Scientist: The surface our nanobody covers is a helical patch and adjoining loops on a Cro/CI family transcriptional regulator from Enterobacterales.

The target sequence is: MLKQDVLDYFESTNGVARAIGKSKSTVSLWGNVIPWQYALLIEKLTNGALKYDVSFYPEQSGNDFNSNK

The starting binder is: QVQLQESGGGLVQAGGSLRLSCAASGGNFIIIKMAWFRQAPGKAREFAAGINWIYGRTDYEDSVKGRFTISRDNAKNTMYLQMNSLKPEDTAVYYCAAKPLDLDDLGDNLERVTYWGKGTQVTVSS

This is the structural model for those sequences.
Amino acid sequence: MLKQDVLDYFESTNGVARAIGKSKSTVSLWGNVIPWQYALLIEKLTNGALKYDVSFYPEQSGNDFNSNK
Amino acid sequence: QVQLQESGGGLVQAGGSLRLSCAASGGNFIIIKMAWFRQAPGKAREFAAGINWIYGRTDYEDSVKGRFTISRDNAKNTMYLQMNSLKPEDTAVYYCAAKPLDLDDLGDNLERVTYWGKGTQVTVSS
Repeated sequence: MLKQDVLDYFESTNGVARAIGKSKSTVSLWGNVIPWQYALLIEKLTNGALKYDVSFYPEQSGNDFNSNK
Repeated sequence: QVQLQESGGGLVQAGGSLRLSCAASGGNFIIIKMAWFRQAPGKAREFAAGINWIYGRTDYEDSVKGRFTISRDNAKNTMYLQMNSLKPEDTAVYYCAAKPLDLDDLGDNLERVTYWGKGTQVTVSS
């Protein structure tokens, strides 16, 4: 999920910050691709108008449940 | 807090089938990963099947491959385990496990938190 697409949808850095319940500085510190956790939140908040694109967030291999024994 | 509720356990004859369900509820979350574990009498709890909720990748323990199928319904936050060709050795308490993302707390290390259901008994008679 590109930061610019999020900014265009919510119209401003402050608009994004209010929507996700975080500070403007949290949003301002994002790179071109936003963190995957915020991408999942924003997909849900926008009802899929902005999508979690797996091409930006490749899956790590392995079974995390086995590592938590 | 996220809560996991298993259902669909019971008594079945060898060669039969059961379908387990695990519904996740009780908060503002997105499921990242879920799994079925099982514990036979006198044995340690072991992984049976897992699913990555985001990427759809499934994993199976060797003894259940080809007989068990894990699936999901995203709209219901529900995982399923279709259990075919059941054997007496499949007799166990089956536990749902989940790794959710808490949308009210996007802090560090949330992916390490595992939530467990109370378990559902599966008994396979000969």

Colleague: Both the structures and the binding outcomes here are computed predictions, not measurements. Numbering runs sequentially along each chain, without an antibody scheme. Mutated residues are the binder's, and the residues they touch are the target's. Each trial builds on the best design so far, the reference, and is compared with it.

Scientist: What does I32->D + K99->N + L103->V do? I32 rests on target W36, K99 on D64 and F65, and L103 on L41 and K44.

Colleague: It comes out behind in the prediction. D32 only grazes L40, N99 keeps just F65, and V103 just L41. Shorter or more polar side chains probably cover this surface less well.

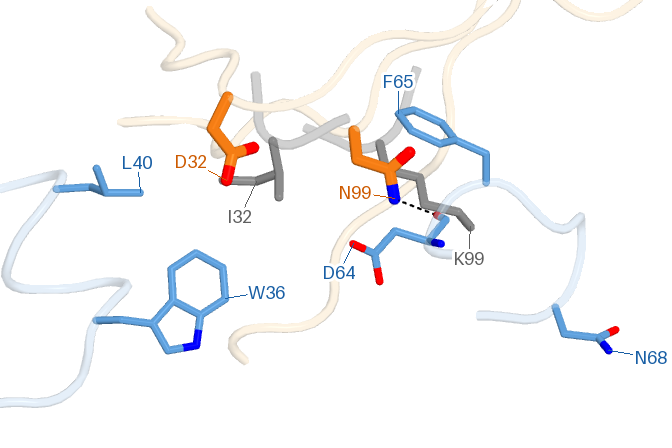
K99->N and I32->D near target W36, L40, D64 and F65, with old side chains gray, new ones orange and target residues blue. Each close-up shows one of several predicted models, with close polar atoms joined by dashes; the text counts only contacts that most of the models share.

Scientist: And N52->R + Y55->W, in CDR2? N52 hydrogen-bonds to target E59. Y55 bonds to target Y52 and the Y57 backbone, lying against V54, P58 and E59.

Colleague: The prediction puts it behind. Neither new side chain is placed reliably, so crowding is only a guess.

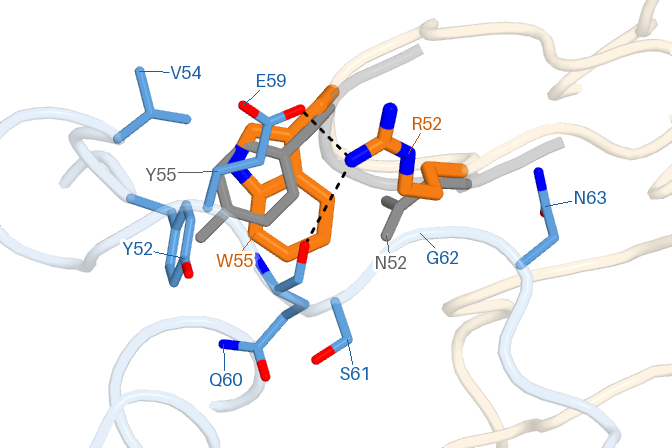
Y55->W and N52->R near target Y52, V54 and E59.

Scientist: What about Y55->N + R57->K? Beside Y55's site, R57 forms a salt bridge with target E59 and bonds to the G62 backbone.

Colleague: That comes out behind. N55 bonds to the S61 backbone, K57 barely reaches S61, and binder N52 trades E59 for backbone bonds. These apparently cannot replace the ring and salt bridge.

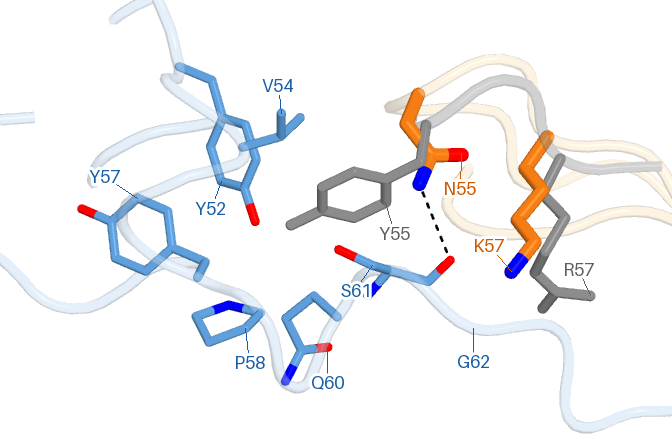
Y55->N and R57->K near target Y52, Y57, S61 and G62.

Scientist: Take A35->F + L101->I. A35 touches target F65, and L101, in CDR3, touches Q37 and L40.

Colleague: It falls behind the reference. The binder shifts, and I101 meets W36 and Q37. F35 touches F65, but binder F37, A97 and K99 lose it, suggesting the added ring takes up room F65 needs.

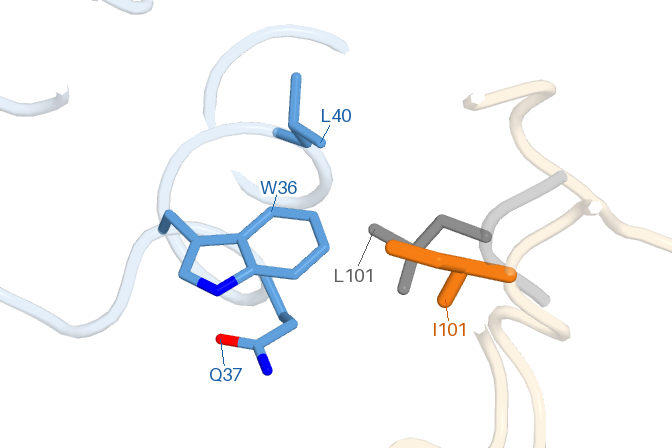
L101->I near target W36, Q37 and L40.

Scientist: How does N52->R + Y55->F + A97->V fare? Those positions contact target E59, Y52 and F65, respectively.

Colleague: Far behind in the prediction, with no dependable placement to explain it. Phenylalanine lacks tyrosine's hydrogen-bonding hydroxyl, but any of the three mutations could be responsible.

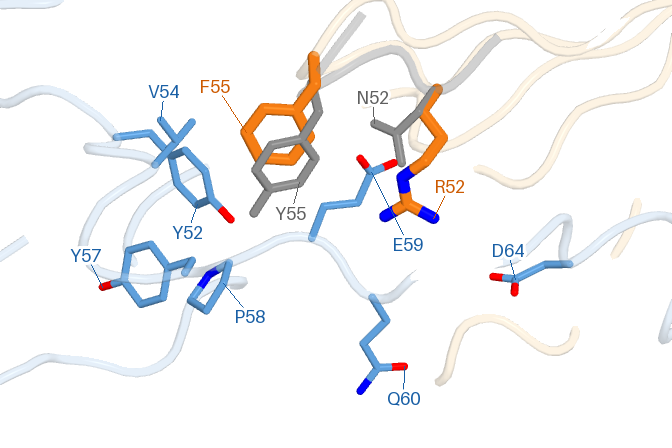
Y55->F and N52->R, laid onto the earlier design's pose, near target Y52, Y57 and E59.

Scientist: And W53->F + D105->S, in CDR2 and CDR3? Neither old residue touches the target steadily.

Colleague: This comes out ahead in the prediction, and both mutations enter the reference. F53 still has no steady contact and S105 only brushes K22, so the contacts don't explain the gain.

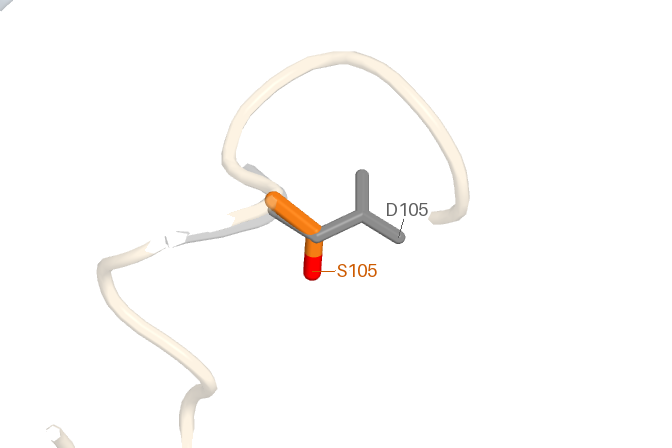
D105->S, with no target residue close enough to be drawn.

Scientist: What of I32->M + L101->S + D108->L? I32 touches target W36, L101 now covers W36, Q37 and L40, and D108 forms a salt bridge with K22.

Colleague: It lands far behind. The new contacts are uncertain, though giving up both a nonpolar side chain on the helix and a charge pair is a plausible cost.

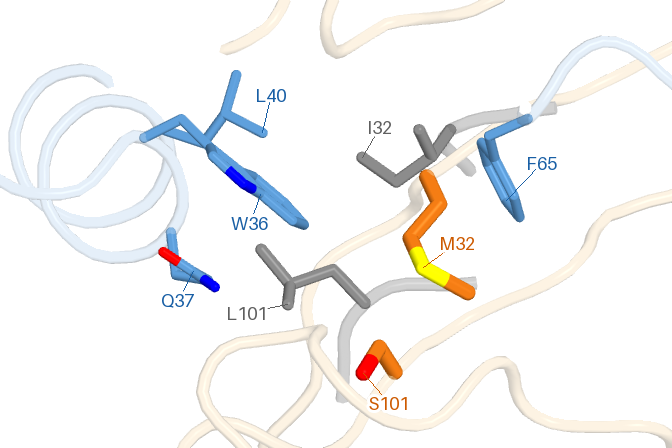
I32->M and L101->S near target W36, Q37 and L40.

Scientist: Consider L106->P + R112->Q, in CDR3. L106 lies against target Q37, Y38 and L41, and its backbone bonds to K22. R112 has no steady partner.

Colleague: The prediction is about level, so the reference stays. P106 only grazes K22, but the backbones of binder S105 and G107 bond to it, and Q112 meets W36. Gains may offset losses.

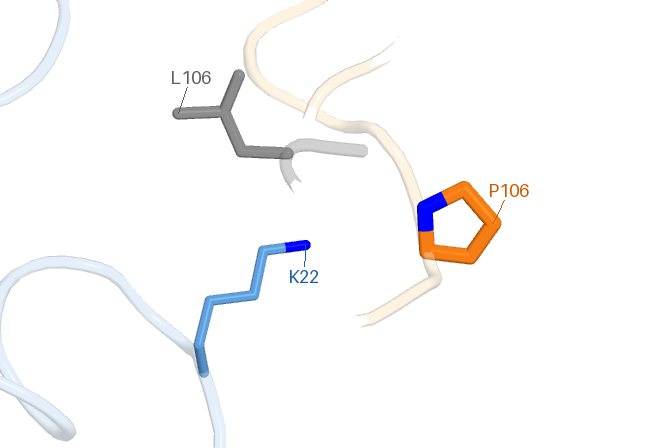
L106->P near target K22, with the old binder laid onto the new pose.

Scientist: What happens with Y55->V + L101->F? Y55 bonds to target Y52 and Y57, while L101 covers W36, Q37 and L40.

Colleague: The pair comes out far behind. V55 touches V54 and S61 without those bonds, F101 misses W36, and binder K33 loses its salt bridge with D64. The lost polar contacts probably contribute.

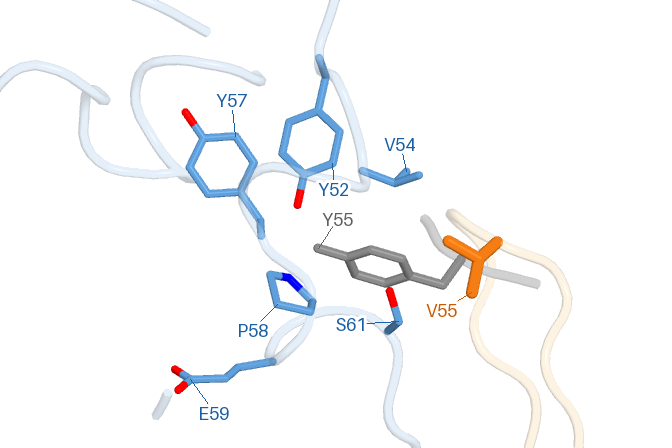
Y55->V near target Y52, V54, Y57 and S61.

Scientist: And K99->L + R112->Q + V113->I? Of these, only K99 has steady contacts, with target D64 and F65.

Colleague: It is roughly even with the reference and isn't kept. L99 holds F65, Q112 skims W36, and I113 has no steady partner. Position 99 seems not to need a charge.

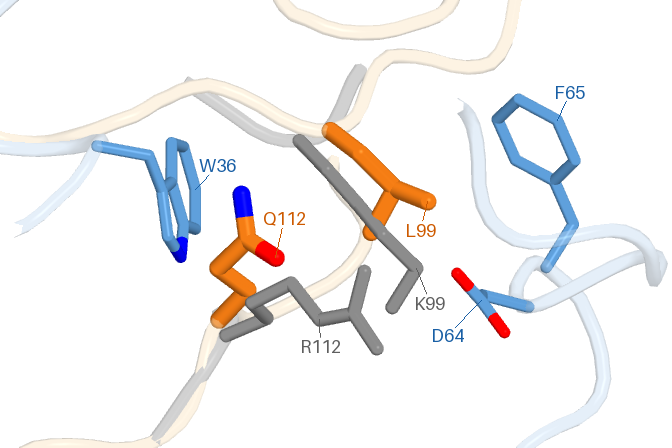
K99->L and R112->Q near target W36, D64 and F65.

Scientist: How about N28->Y + Y55->K? N28, in CDR1, barely reaches target K44, and Y55 spans Y52, V54 and Y57 through E59.

Colleague: The prediction places it far behind. Y28 settles against K44, but K55 offers only a bond to the P58 backbone, and binder N52 loses its bond to E59. A flexible lysine seems a poor substitute for the ring, even near an acidic residue.

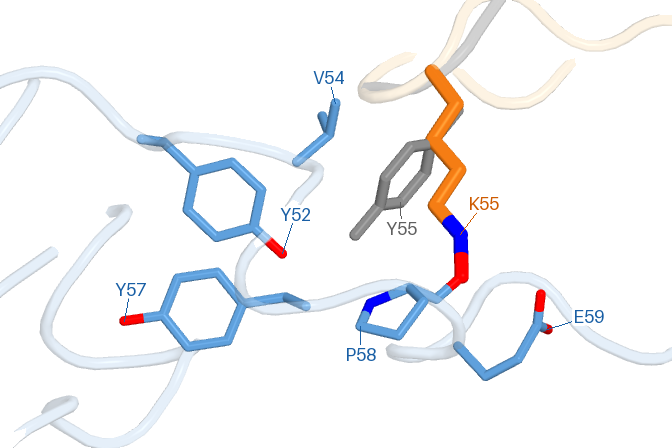
Y55->K near target Y52, P58 and E59.

Scientist: Then Y55->M + R57->Q + L101->F? The old residues supply the bond to target Y52, the E59 salt bridge and the cover over W36, Q37 and L40.

Colleague: That also comes out far behind. The geometry is unresolved, but methionine lacks the hydroxyl and glutamine the charge, which may weaken predicted binding.

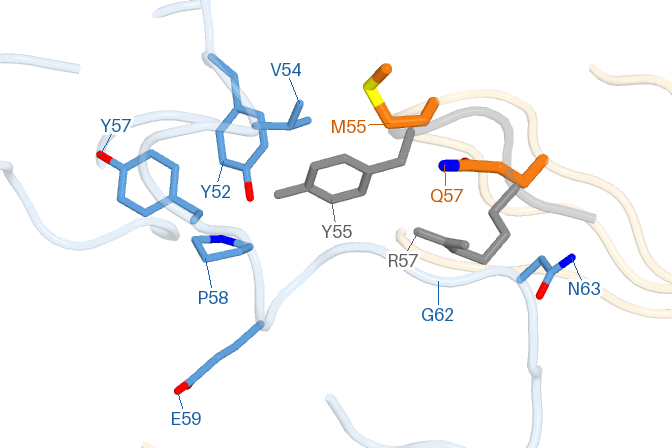
Y55->M and R57->Q near target Y52, Y57 and E59.

Scientist: What does S105->N + R112->M give? S105 brushes target K22, and R112 has no steady contact.

Colleague: A near tie, leaving the reference unchanged. N105 has no steady partner, while M112 leans on W36. That added contact appears to bring little overall.

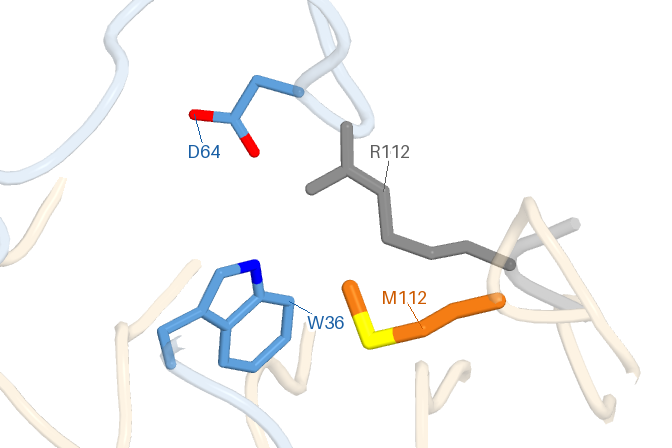
R112->M near target W36 and D64.

Scientist: And K99->L + P100->V + L106->P? K99 touches target D64 and F65, P100 nothing steadily, and L106 contacts K22, Q37, Y38 and L41.

Colleague: It comes out ahead in the prediction and becomes the reference. The binder shifts: L99 keeps F65, V100 has no steady contact, and P106 grazes K22. The backbones of binder S105 and G107 bond to K22, and D108 bonds to T26. Moving the proline may reshape CDR3 favorably. K99->L and L106->P each appeared in a level trial, so either P100->V or the combination could be responsible.

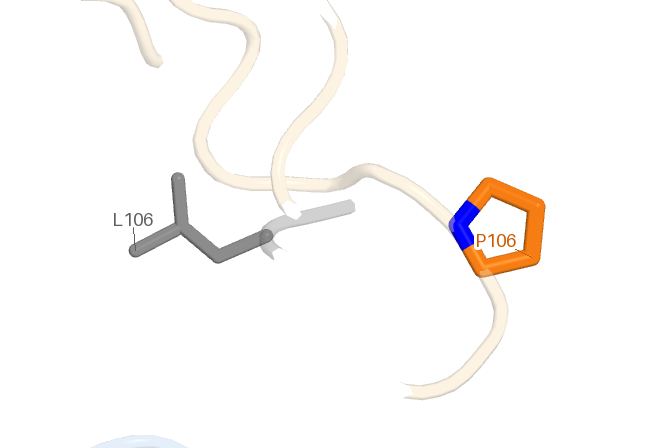
L106->P, with the old binder laid onto the new pose and no target residue near enough to draw.

Scientist: What about Y55->W + L99->I? Y55 still bonds to target Y52 and Y57, and L99 touches F65.

Colleague: It ends up far behind. I99 touches D64 and F65. W55 still lies against V54, P58 and E59, but both hydrogen bonds vanish, as does binder N52's bond to E59. Aromatic packing alone appears insufficient here.

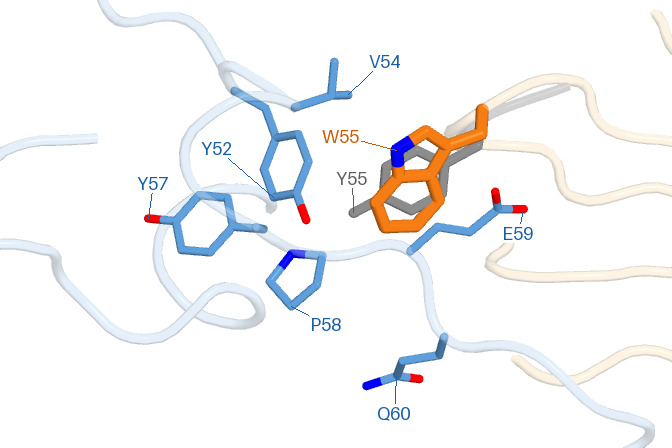
Y55->W near target Y52, V54, Y57, P58 and E59.

Scientist: How does I30->Y + I32->T + T114->E do? I30 rests on target L40 and K44, I32 on W36, and T114 just reaches F65.

Colleague: The prediction has it far behind. Y30 keeps L40 and bonds to E43, while E114 meets F65 and bonds to the N66 backbone. However, T32 only skims W36 and L40, and binder Y55 loses P58. The new bonds probably don't repay the lost packing.

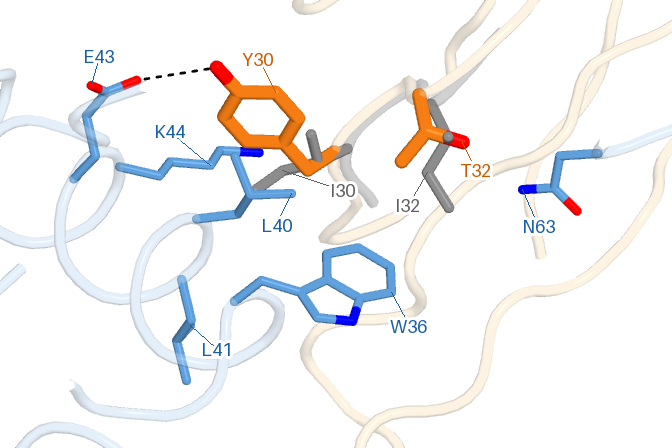
I30->Y and I32->T near target W36, L40, E43 and K44.

Scientist: And I54->M + L110->F? I54 sits against target L40 and Y52, and L110 against Q37, Y38 and L41.

Colleague: This comes out far behind. M54 keeps both partners, F110 trades L41 for K22, and binder L101 loses L40. The ring may disturb the fit along the helix, though methionine could share the blame.

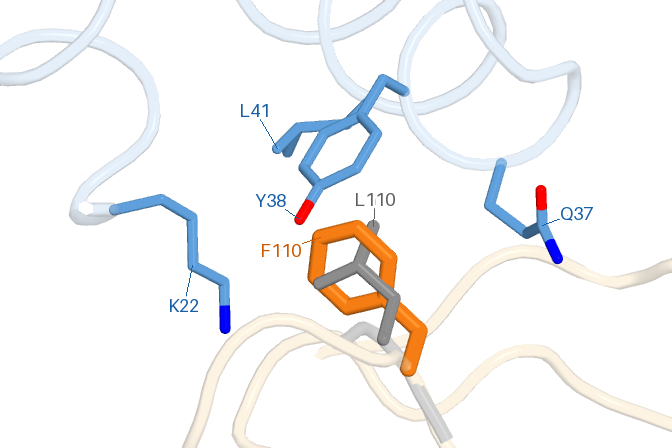
L110->F near target K22, Q37, Y38 and L41.

Scientist: Which design is best overall?

Colleague: The one carrying W53->F + K99->L + P100->V + D105->S + L106->P, which comes out far ahead of the start in the prediction, with a confidently modeled interface.

Its sequence is: QVQLQESGGGLVQAGGSLRLSCAASGGNFIIIKMAWFRQAPGKAREFAAGINFIYGRTDYEDSVKGRFTISRDNAKNTMYLQMNSLKPEDTAVYYCAALVLDLDSPGDNLERVTYWGKGTQVTVSS

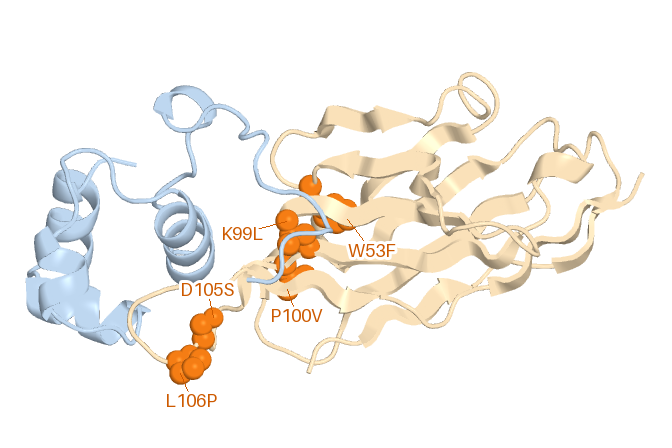
The whole final complex, with the target pale blue, the binder pale orange and side chains that differ from the start as orange spheres.

Scientist: So what does this target want from a binder?

Colleague: The predictions favor tyrosine at binder position 55, combining packing with bonds to target Y52 and Y57, while binder N52 and R57 give E59 a hydrogen bond and a positive charge. Every trial replacing Y55 falls behind, although none changes it alone.

Along the target helix from W36 to K44, they favor aliphatic side chains: binder I30, I32, I54, L101, L103 and L110. Around target F65, they favor small binder residues at 35 and 97, beside nonpolar F37 and L99. In CDR3, they favor a backbone that bonds to target K22, with binder D108 bonding to S23, T26 and Y38.

They argue against polar replacements at binder positions 32 and 101, and against aromatic bulk at 30, 35, 101 and 110. Since the mutations always come in groups, each of these preferences remains an inference.